An isoleucine on a surface loop is the most distinctive residue of this site, where it forms a small hydrophobic patch with the neighbouring proline. Lysines follow on the same loop, and a helix bearing several glutamates runs alongside. The target is a reactive intermediate/imine deaminase from Bacteroidota, or possibly one domain of it.

Target sequence: MKLFQILSLVAILFLSSCTNTDQQKIKKEEKDLIFHSSKLKRKKNAPFSDAVEVGNTLYLAGQVGINPITGKLPKGGITAETRQTIENIKEVLELHGSDLDHVVKCTVILSTTDDFAEFNKIFREYFPNNKPARTTFAAGLLVGAKIEIDVIAVKADGFKEARVN

Starting minibinder, 72 residues: MTEKKRKAKERLKALIEALKALPFRDPAEKIRAKLLVRVMKMMVEDADDEELKAGIAGLKKHVEGFQEKLAQ

In silico complex, binder last:
Amino acid sequence: MKLFQILSLVAILFLSSCTNTDQQKIKKEEKDLIFHSSKLKRKKNAPFSDAVEVGNTLYLAGQVGINPITGKLPKGGITAETRQTIENIKEVLELHGSDLDHVVKCTVILSTTDDFAEFNKIFREYFPNNKPARTTFAAGLLVGAKIEIDVIAVKADGFKEARVN
Amino acid sequence: MTEKKRKAKERLKALIEALKALPFRDPAEKIRAKLLVRVMKMMVEDADDEELKAGIAGLKKHVEGFQEKLAQ
Repeated sequence: MKLFQILSLVAILFLSSCTNTDQQKIKKEEKDLIFHSSKLKRKKNAPFSDAVEVGNTLYLAGQVGINPITGKLPKGGITAETRQTIENIKEVLELHGSDLDHVVKCTVILSTTDDFAEFNKIFREYFPNNKPARTTFAAGLLVGAKIEIDVIAVKADGFKEARVN
Repeated sequence: MTEKKRKAKERLKALIEALKALPFRDPAEKIRAKLLVRVMKMMVEDADDEELKAGIAGLKKHVEGFQEKLAQ
């Protein structure tokens, strides 16, 4: 009888200690929510952010291949537009503590399925190592663009080196 | 290639090098400048007259705007 009562009291103290630890952990798990506006003058009044930061994850707005200096789509078709689009994404990532090696998801929209092979050729040049998950489809695009890409990335800081199985 | 187009290409290349040489201290400005240098270098060799004109005008504003900040 006395030994069982002592063991029951110890079990209650263990449960109370675990509960306190869990409450402290809950208080520490607040995450940043940051809406990053574009630095481009042509996007000054855009009704969307360039990126939304949620904890260590970045959700990027879709990019088209507009050159930030000329304000125009480059000549050279899908090849030039794909390069410019990915370079525009790369800048937004690097401004916010990420890079192309930390892109985990791409959504790729082509204006025609005929451009898929050439798009893939350029995509491989920019993602030679850590290949993101990807959805690709054809649809009508705004501003006469041949391609639009959005990405989800994680910030480089605080992650283990990426592994490819 | 016309003499006018050759001079415009030379002017754009000079602006690219001026941007590259600017003493950026803000990491965000350095990242933006590196992007602008890369994308303008990709464009300049095959640019048409309209692209050269737009590139010169836009890049000149960037370089001069930064130089004015440094002079303050």

The binder's second helix lay against the target helix and the Pro68–Ile69 patch, while its third helix followed the target loop from Ile69 to Lys75. Each step tested one mutation against the baseline, the best design up to that point. All structures and binding outcomes here were computed, and none rests on an experimental measurement.

## Step 1: R38N

Binder Arg38, in the second helix, formed a salt bridge with target Glu87 and lay near the like-charged target Lys90. With asparagine there, the design was predicted to bind much more weakly. No reliable complex emerged, so the cause is uncertain, though the starting interface may have been too marginal to tolerate the change.

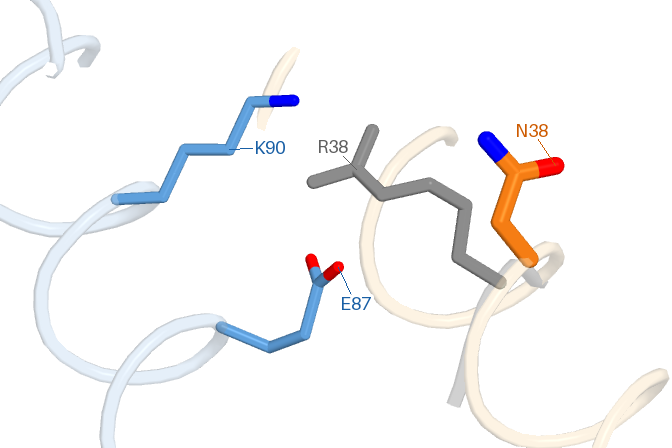
R38N overlaid on the baseline pose, with the old side chain in gray, the new one in orange, and target Glu87 and Lys90 in blue. Here and below, any dashes link polar atoms that lie close in one sampled model; some don't hold up in repeat predictions, and the text doesn't count them.

## Step 2: L36V

Leu36, in the binder's second helix, rested on target Pro68 and Ile69. Shortening it to valine brought a large predicted loss. The binder could not be placed with confidence, perhaps because valine reaches less far and is less suited to a helix.

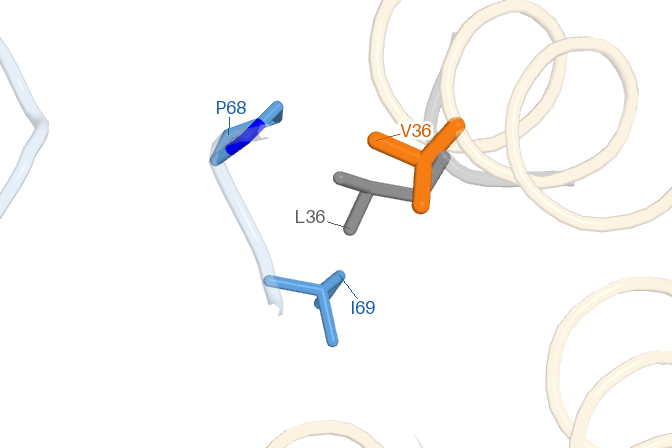
L36V overlaid on the baseline pose, beside target Pro68 and Ile69.

## Step 3: E50R

Glu50, in the binder's third helix, paired with target Lys72. Reversing its charge with arginine was expected to hurt badly. No dependable binding mode was found; a positive side chain plausibly suits this lysine-bearing loop poorly.

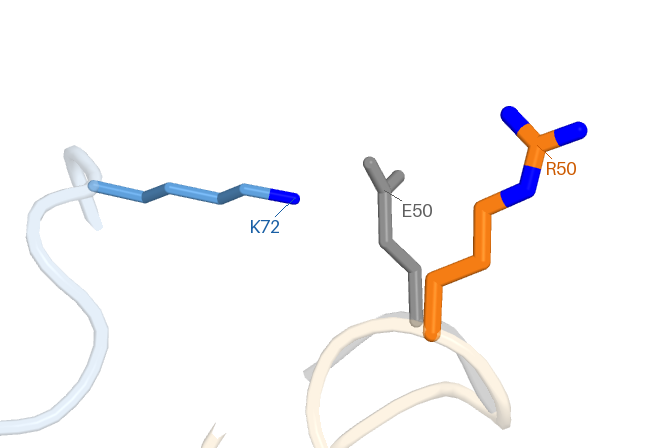
E50R overlaid on the baseline pose, near target Lys72.

## Step 4: A54D

Binder Ala54, a turn further along, touched target Thr70. Aspartate in its place gave a large predicted gain and became part of the baseline. Asp54 kept that contact and added a salt bridge to target Lys72, the likely source of the benefit. Nearby packing also shifted: binder Leu35 reached target Pro68, and target Ile69 gained binder Val39 as a partner while losing binder His62.

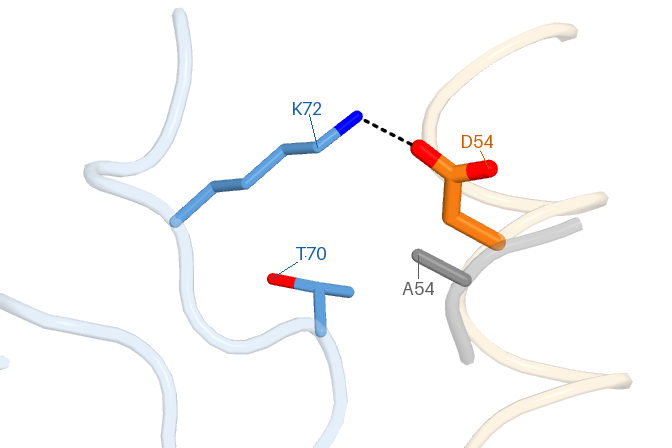
A54D with target Thr70 and Lys72.

## Step 5: L59Y

Leu59, in the binder's third helix, only grazed target Ile69 in the new baseline. Tyrosine was predicted to impair binding severely. It packed against Ile69 and hydrogen-bonded to target Asn67, but binder Arg32 lost its salt bridge to target Glu91, and binder Leu36 left target Pro68. Accommodating the ring may have cost more elsewhere than it gained locally.

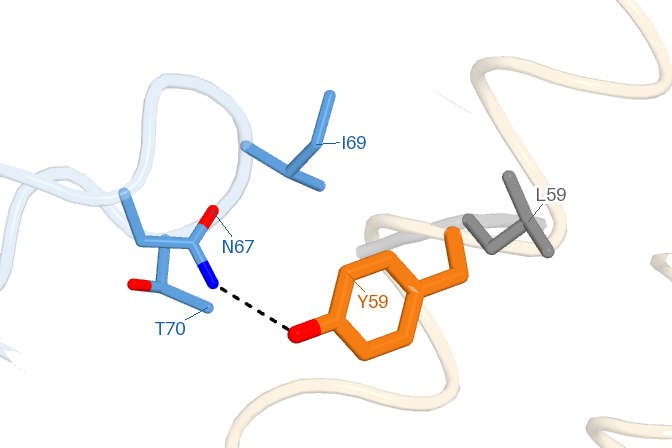
L59Y with target Asn67, Ile69 and Thr70.

## Step 6: A28I

Ala28, in the binder's second helix, made only glancing contact with target Lys39 and Leu95. The isoleucine variant was predicted to bind more weakly. The larger side chain still just brushed Leu95, while binder Ile31 and Arg32 lost their packing against target Glu91. The added bulk seems to have disturbed its neighbours without finding a surface of its own.

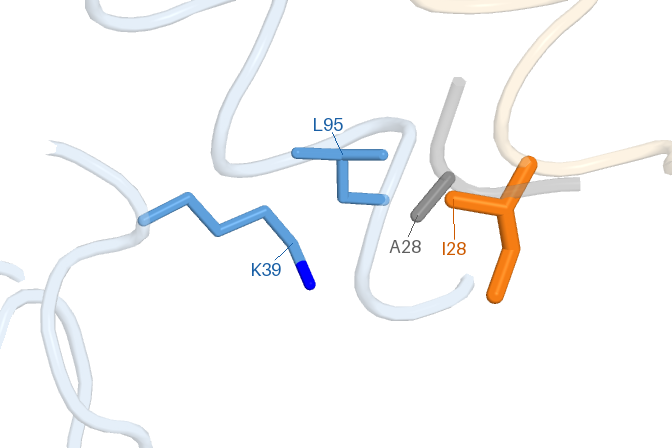
A28I with target Lys39 and Leu95.

## Step 7: L36H

Histidine replaced binder Leu36 over target Pro68 and Ile69. The result was a predicted loss. His36 touched both residues, but binder Arg32 lost its salt bridge to target Glu91 and binder Leu35 slipped off Pro68. A flat, polar ring probably matches this hydrophobic patch less well than leucine does.

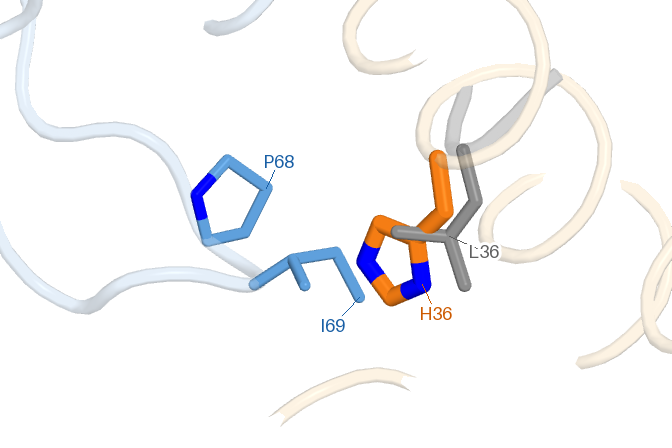
L36H with target Pro68 and Ile69.

## Step 8: E51Q

Glu51, in the binder's third helix, lay against target Lys75 and hydrogen-bonded to its backbone. Glutamine was predicted to weaken binding greatly, and no convincing complex was obtained. Since the two side chains are nearly the same size, the carboxylate probably mattered, both as a hydrogen-bond acceptor and as a negative charge beside lysine.

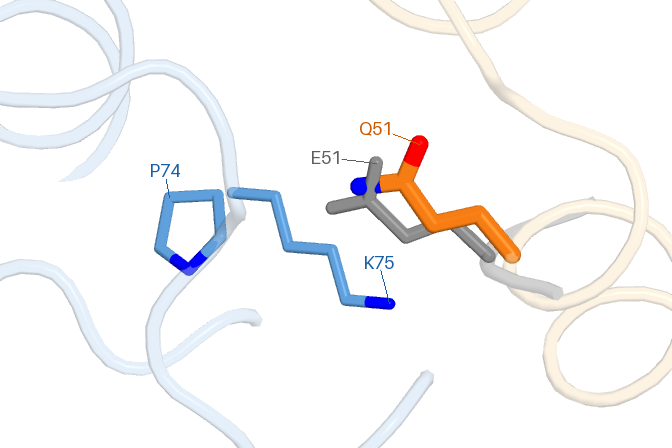
E51Q overlaid on the baseline pose, with target Pro74 and Lys75.

## Step 9: L59K

Binder Leu59, in light contact with target Ile69, was changed to lysine. A large predicted loss followed, with the binder's placement left uncertain. Lysine may have been unwelcome because it brings charge next to a hydrophobic side chain, on a loop that is already positive.

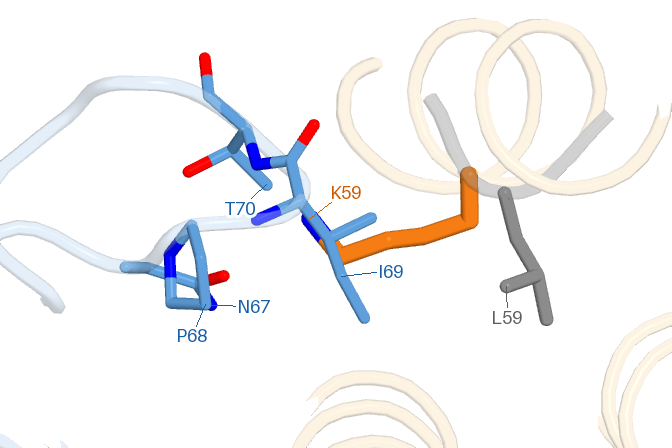
L59K overlaid on the baseline pose, with target Asn67, Pro68, Ile69 and Thr70.

## Step 10: M40L

Met40, in the binder's second helix, leaned on target Ile69. The leucine variant was predicted to bind far more weakly and yielded no trustworthy pose. Leucine branches where methionine is slender and flexible, so it may have crowded its surroundings.

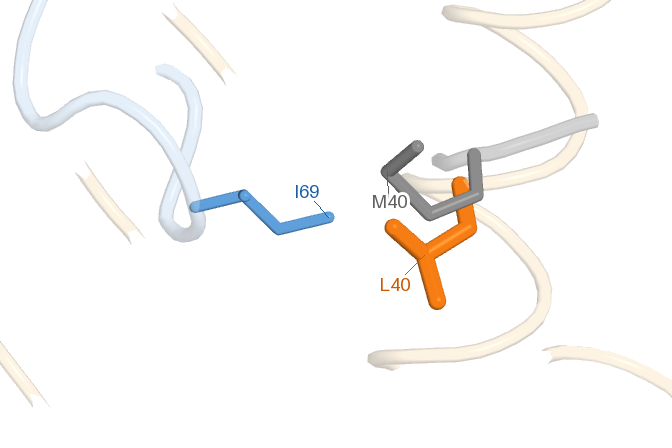
M40L overlaid on the baseline pose, beside target Ile69.

## Step 11: L36F

Phenylalanine took the place of binder Leu36 against target Pro68 and Ile69. This was expected to hurt severely, and the complex could not be modelled reliably. Taken with valine and histidine, the result suggests that the position depends on leucine's shape as well as its hydrophobicity.

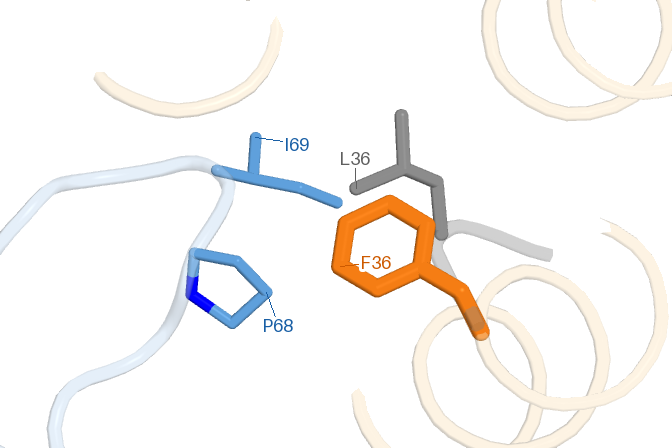
L36F overlaid on the baseline pose, beside target Pro68 and Ile69.

## Step 12: V39T

Val39, in the binder's second helix, sat among target Pro68, Ile69 and Gln84. Threonine was predicted to improve binding and was carried forward with A54D. It preserved those contacts and added a hydrogen bond to Gln84. Threonine resembles valine with a hydroxyl in place of one methyl, which likely suits this border between hydrophobic and polar surface.

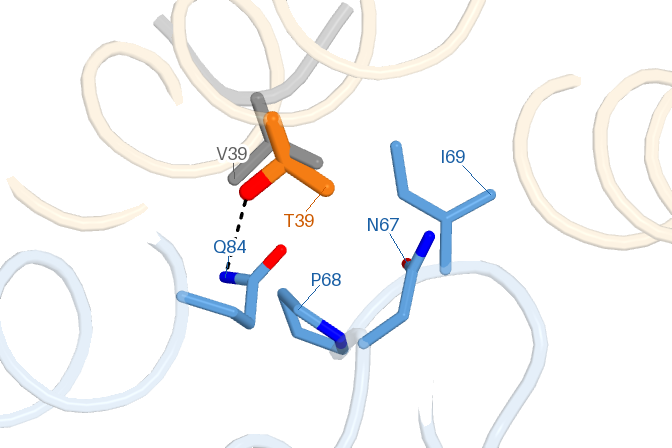
V39T with target Asn67, Pro68, Ile69 and Gln84.

## Step 13: R32H

Arg32, in the binder's second helix, formed a salt bridge with target Glu91. Histidine left predicted binding about the same, so the baseline kept arginine. His32 packed against Glu91 and hydrogen-bonded to it, which apparently made up for the missing charge pair.

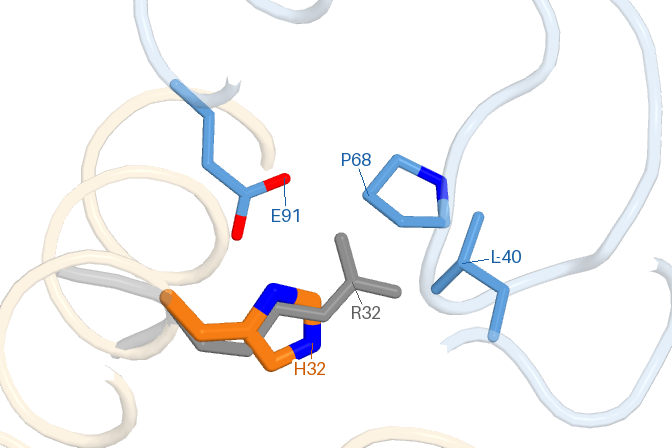
R32H with target Leu40, Pro68 and Glu91.

## Step 14: D48R

Asp48, in the loop between the binder's second and third helices, made a salt bridge with target Lys75. Switching to arginine was predicted to impair binding. Arg48 found no lasting partner, and binder Glu50 also lost its bridges to target Lys72 and Lys75. As with E50R, positive charge probably disrupted the acidic cluster facing these lysines.

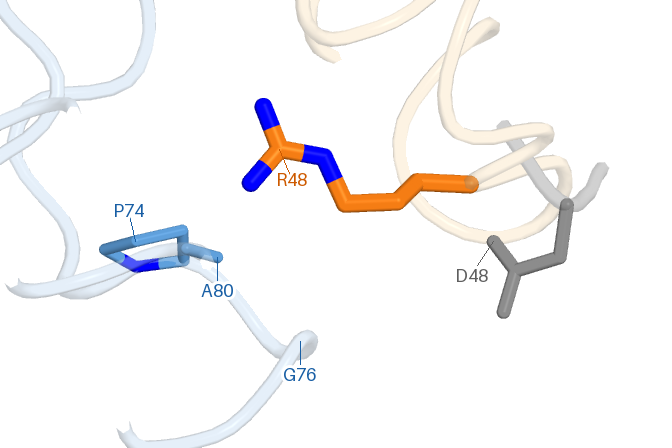
D48R with the old binder overlaid on the new pose, near target Pro74, Gly76 and Ala80.

## Step 15: I31H

Ile31, in the binder's second helix, nestled against target Glu91, Glu94 and Leu95. Histidine produced a large predicted loss. It retained only the Glu94 contact, and binder Thr39 came away from target Pro68 and Ile69. An aliphatic side chain seems better suited to the surface formed by Leu95 and the carbon stems of the glutamates.

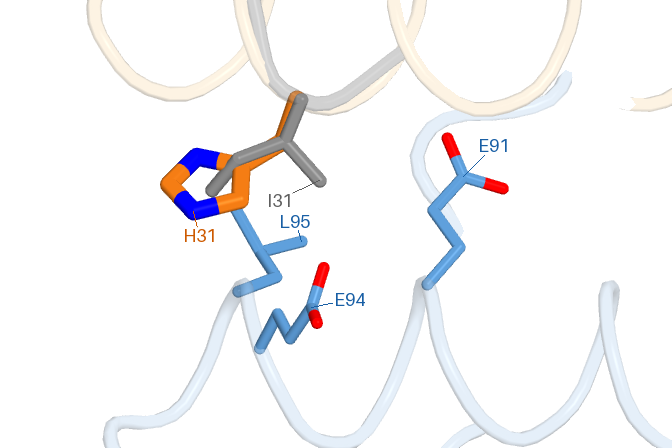
I31H with target Glu91, Glu94 and Leu95.

## Step 16: M40G

Binder Met40, still packed against target Ile69, was reduced to glycine. The variant was predicted to bind more tightly, and M40G joined A54D and V39T in the baseline. Gly40 scarcely reached Ile69, binder Leu36 lost touch with it, and binder Glu50 lost its bridge to target Lys72. These contacts do not explain the gain, although relief of crowding would fit both this result and M40L.

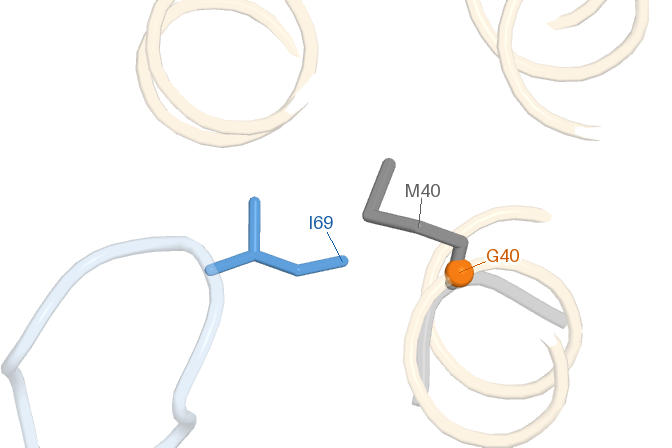
M40G with target Ile69.

## Step 17: I31V

Binder Ile31, against target Glu91, Glu94 and Leu95, was trimmed to valine. Predicted binding was essentially unchanged, and isoleucine stayed. Valine kept the same partners, suggesting that a branched aliphatic shape matters more here than the extra carbon.

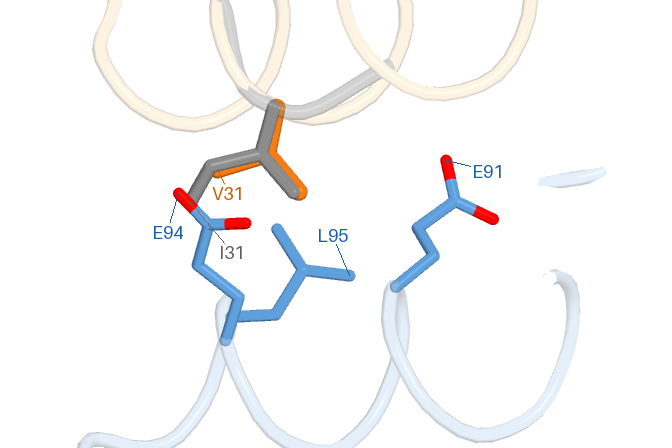
I31V with target Glu91, Glu94 and Leu95.

## Step 18: R38D

Binder Arg38, salt-bridged to target Glu87, was changed to aspartate. The mutation was expected neither to help nor to hurt, and was not kept. Asp38 sat near the like-charged Glu87, and binder Lys34 came close to target Lys90, so the contacts do not account for the tolerance. Given the large predicted loss with R38N, the intervening mutations may have made Arg38 dispensable, but both the substitution and the baseline differed.

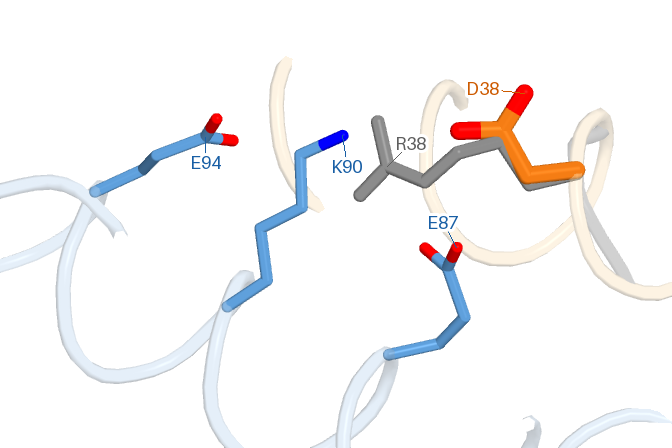
R38D with target Glu87, Lys90 and Glu94.

## What the target wants

The best design combined A54D, V39T and M40G, and was predicted to bind much more tightly than the start, with a confidently modelled interface.

Final sequence: MTEKKRKAKERLKALIEALKALPFRDPAEKIRAKLLVRTGKMMVEDADDEELKDGIAGLKKHVEGFQEKLAQ

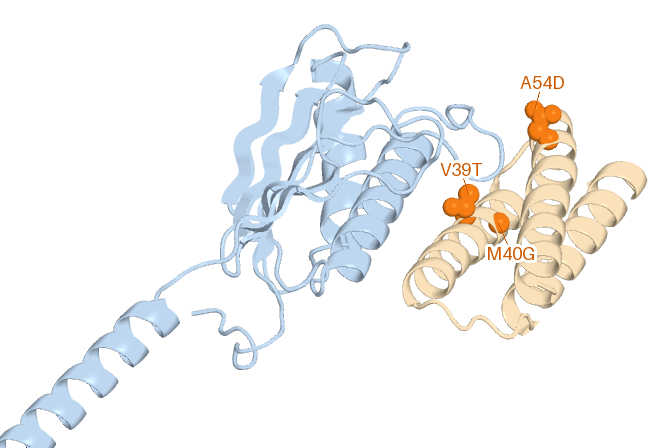
The whole final complex, with the target in pale blue, the binder in pale orange, and side chains that differ from the start as orange spheres.

Opposite target Lys72 and Lys75, the predictions favored acidic side chains. In the final model, binder Asp54 paired with Lys72, binder Asp48 and Glu50 paired with Lys75, and binder Glu51 held the backbone of Lys75.

Around target Pro68 and Ile69, they favored fit over bulk: leucine at binder positions 36 and 59, glycine at 40, and a threonine at 39 that could also hydrogen-bond to target Gln84. Along the target helix, they favored isoleucine or valine at binder position 31. Charge pairing there appeared more flexible, since later baselines tolerated histidine at binder position 32 or aspartate at 38.

The changes to avoid, by these predictions, were positive charge at binder positions 48, 50 and 59, neutralizing Glu51, rings at 31, 36 and 59, and extra bulk at 28. Asparagine at 38 was disfavored in the starting design, and even the conservative-looking L36V and M40L carried large predicted losses.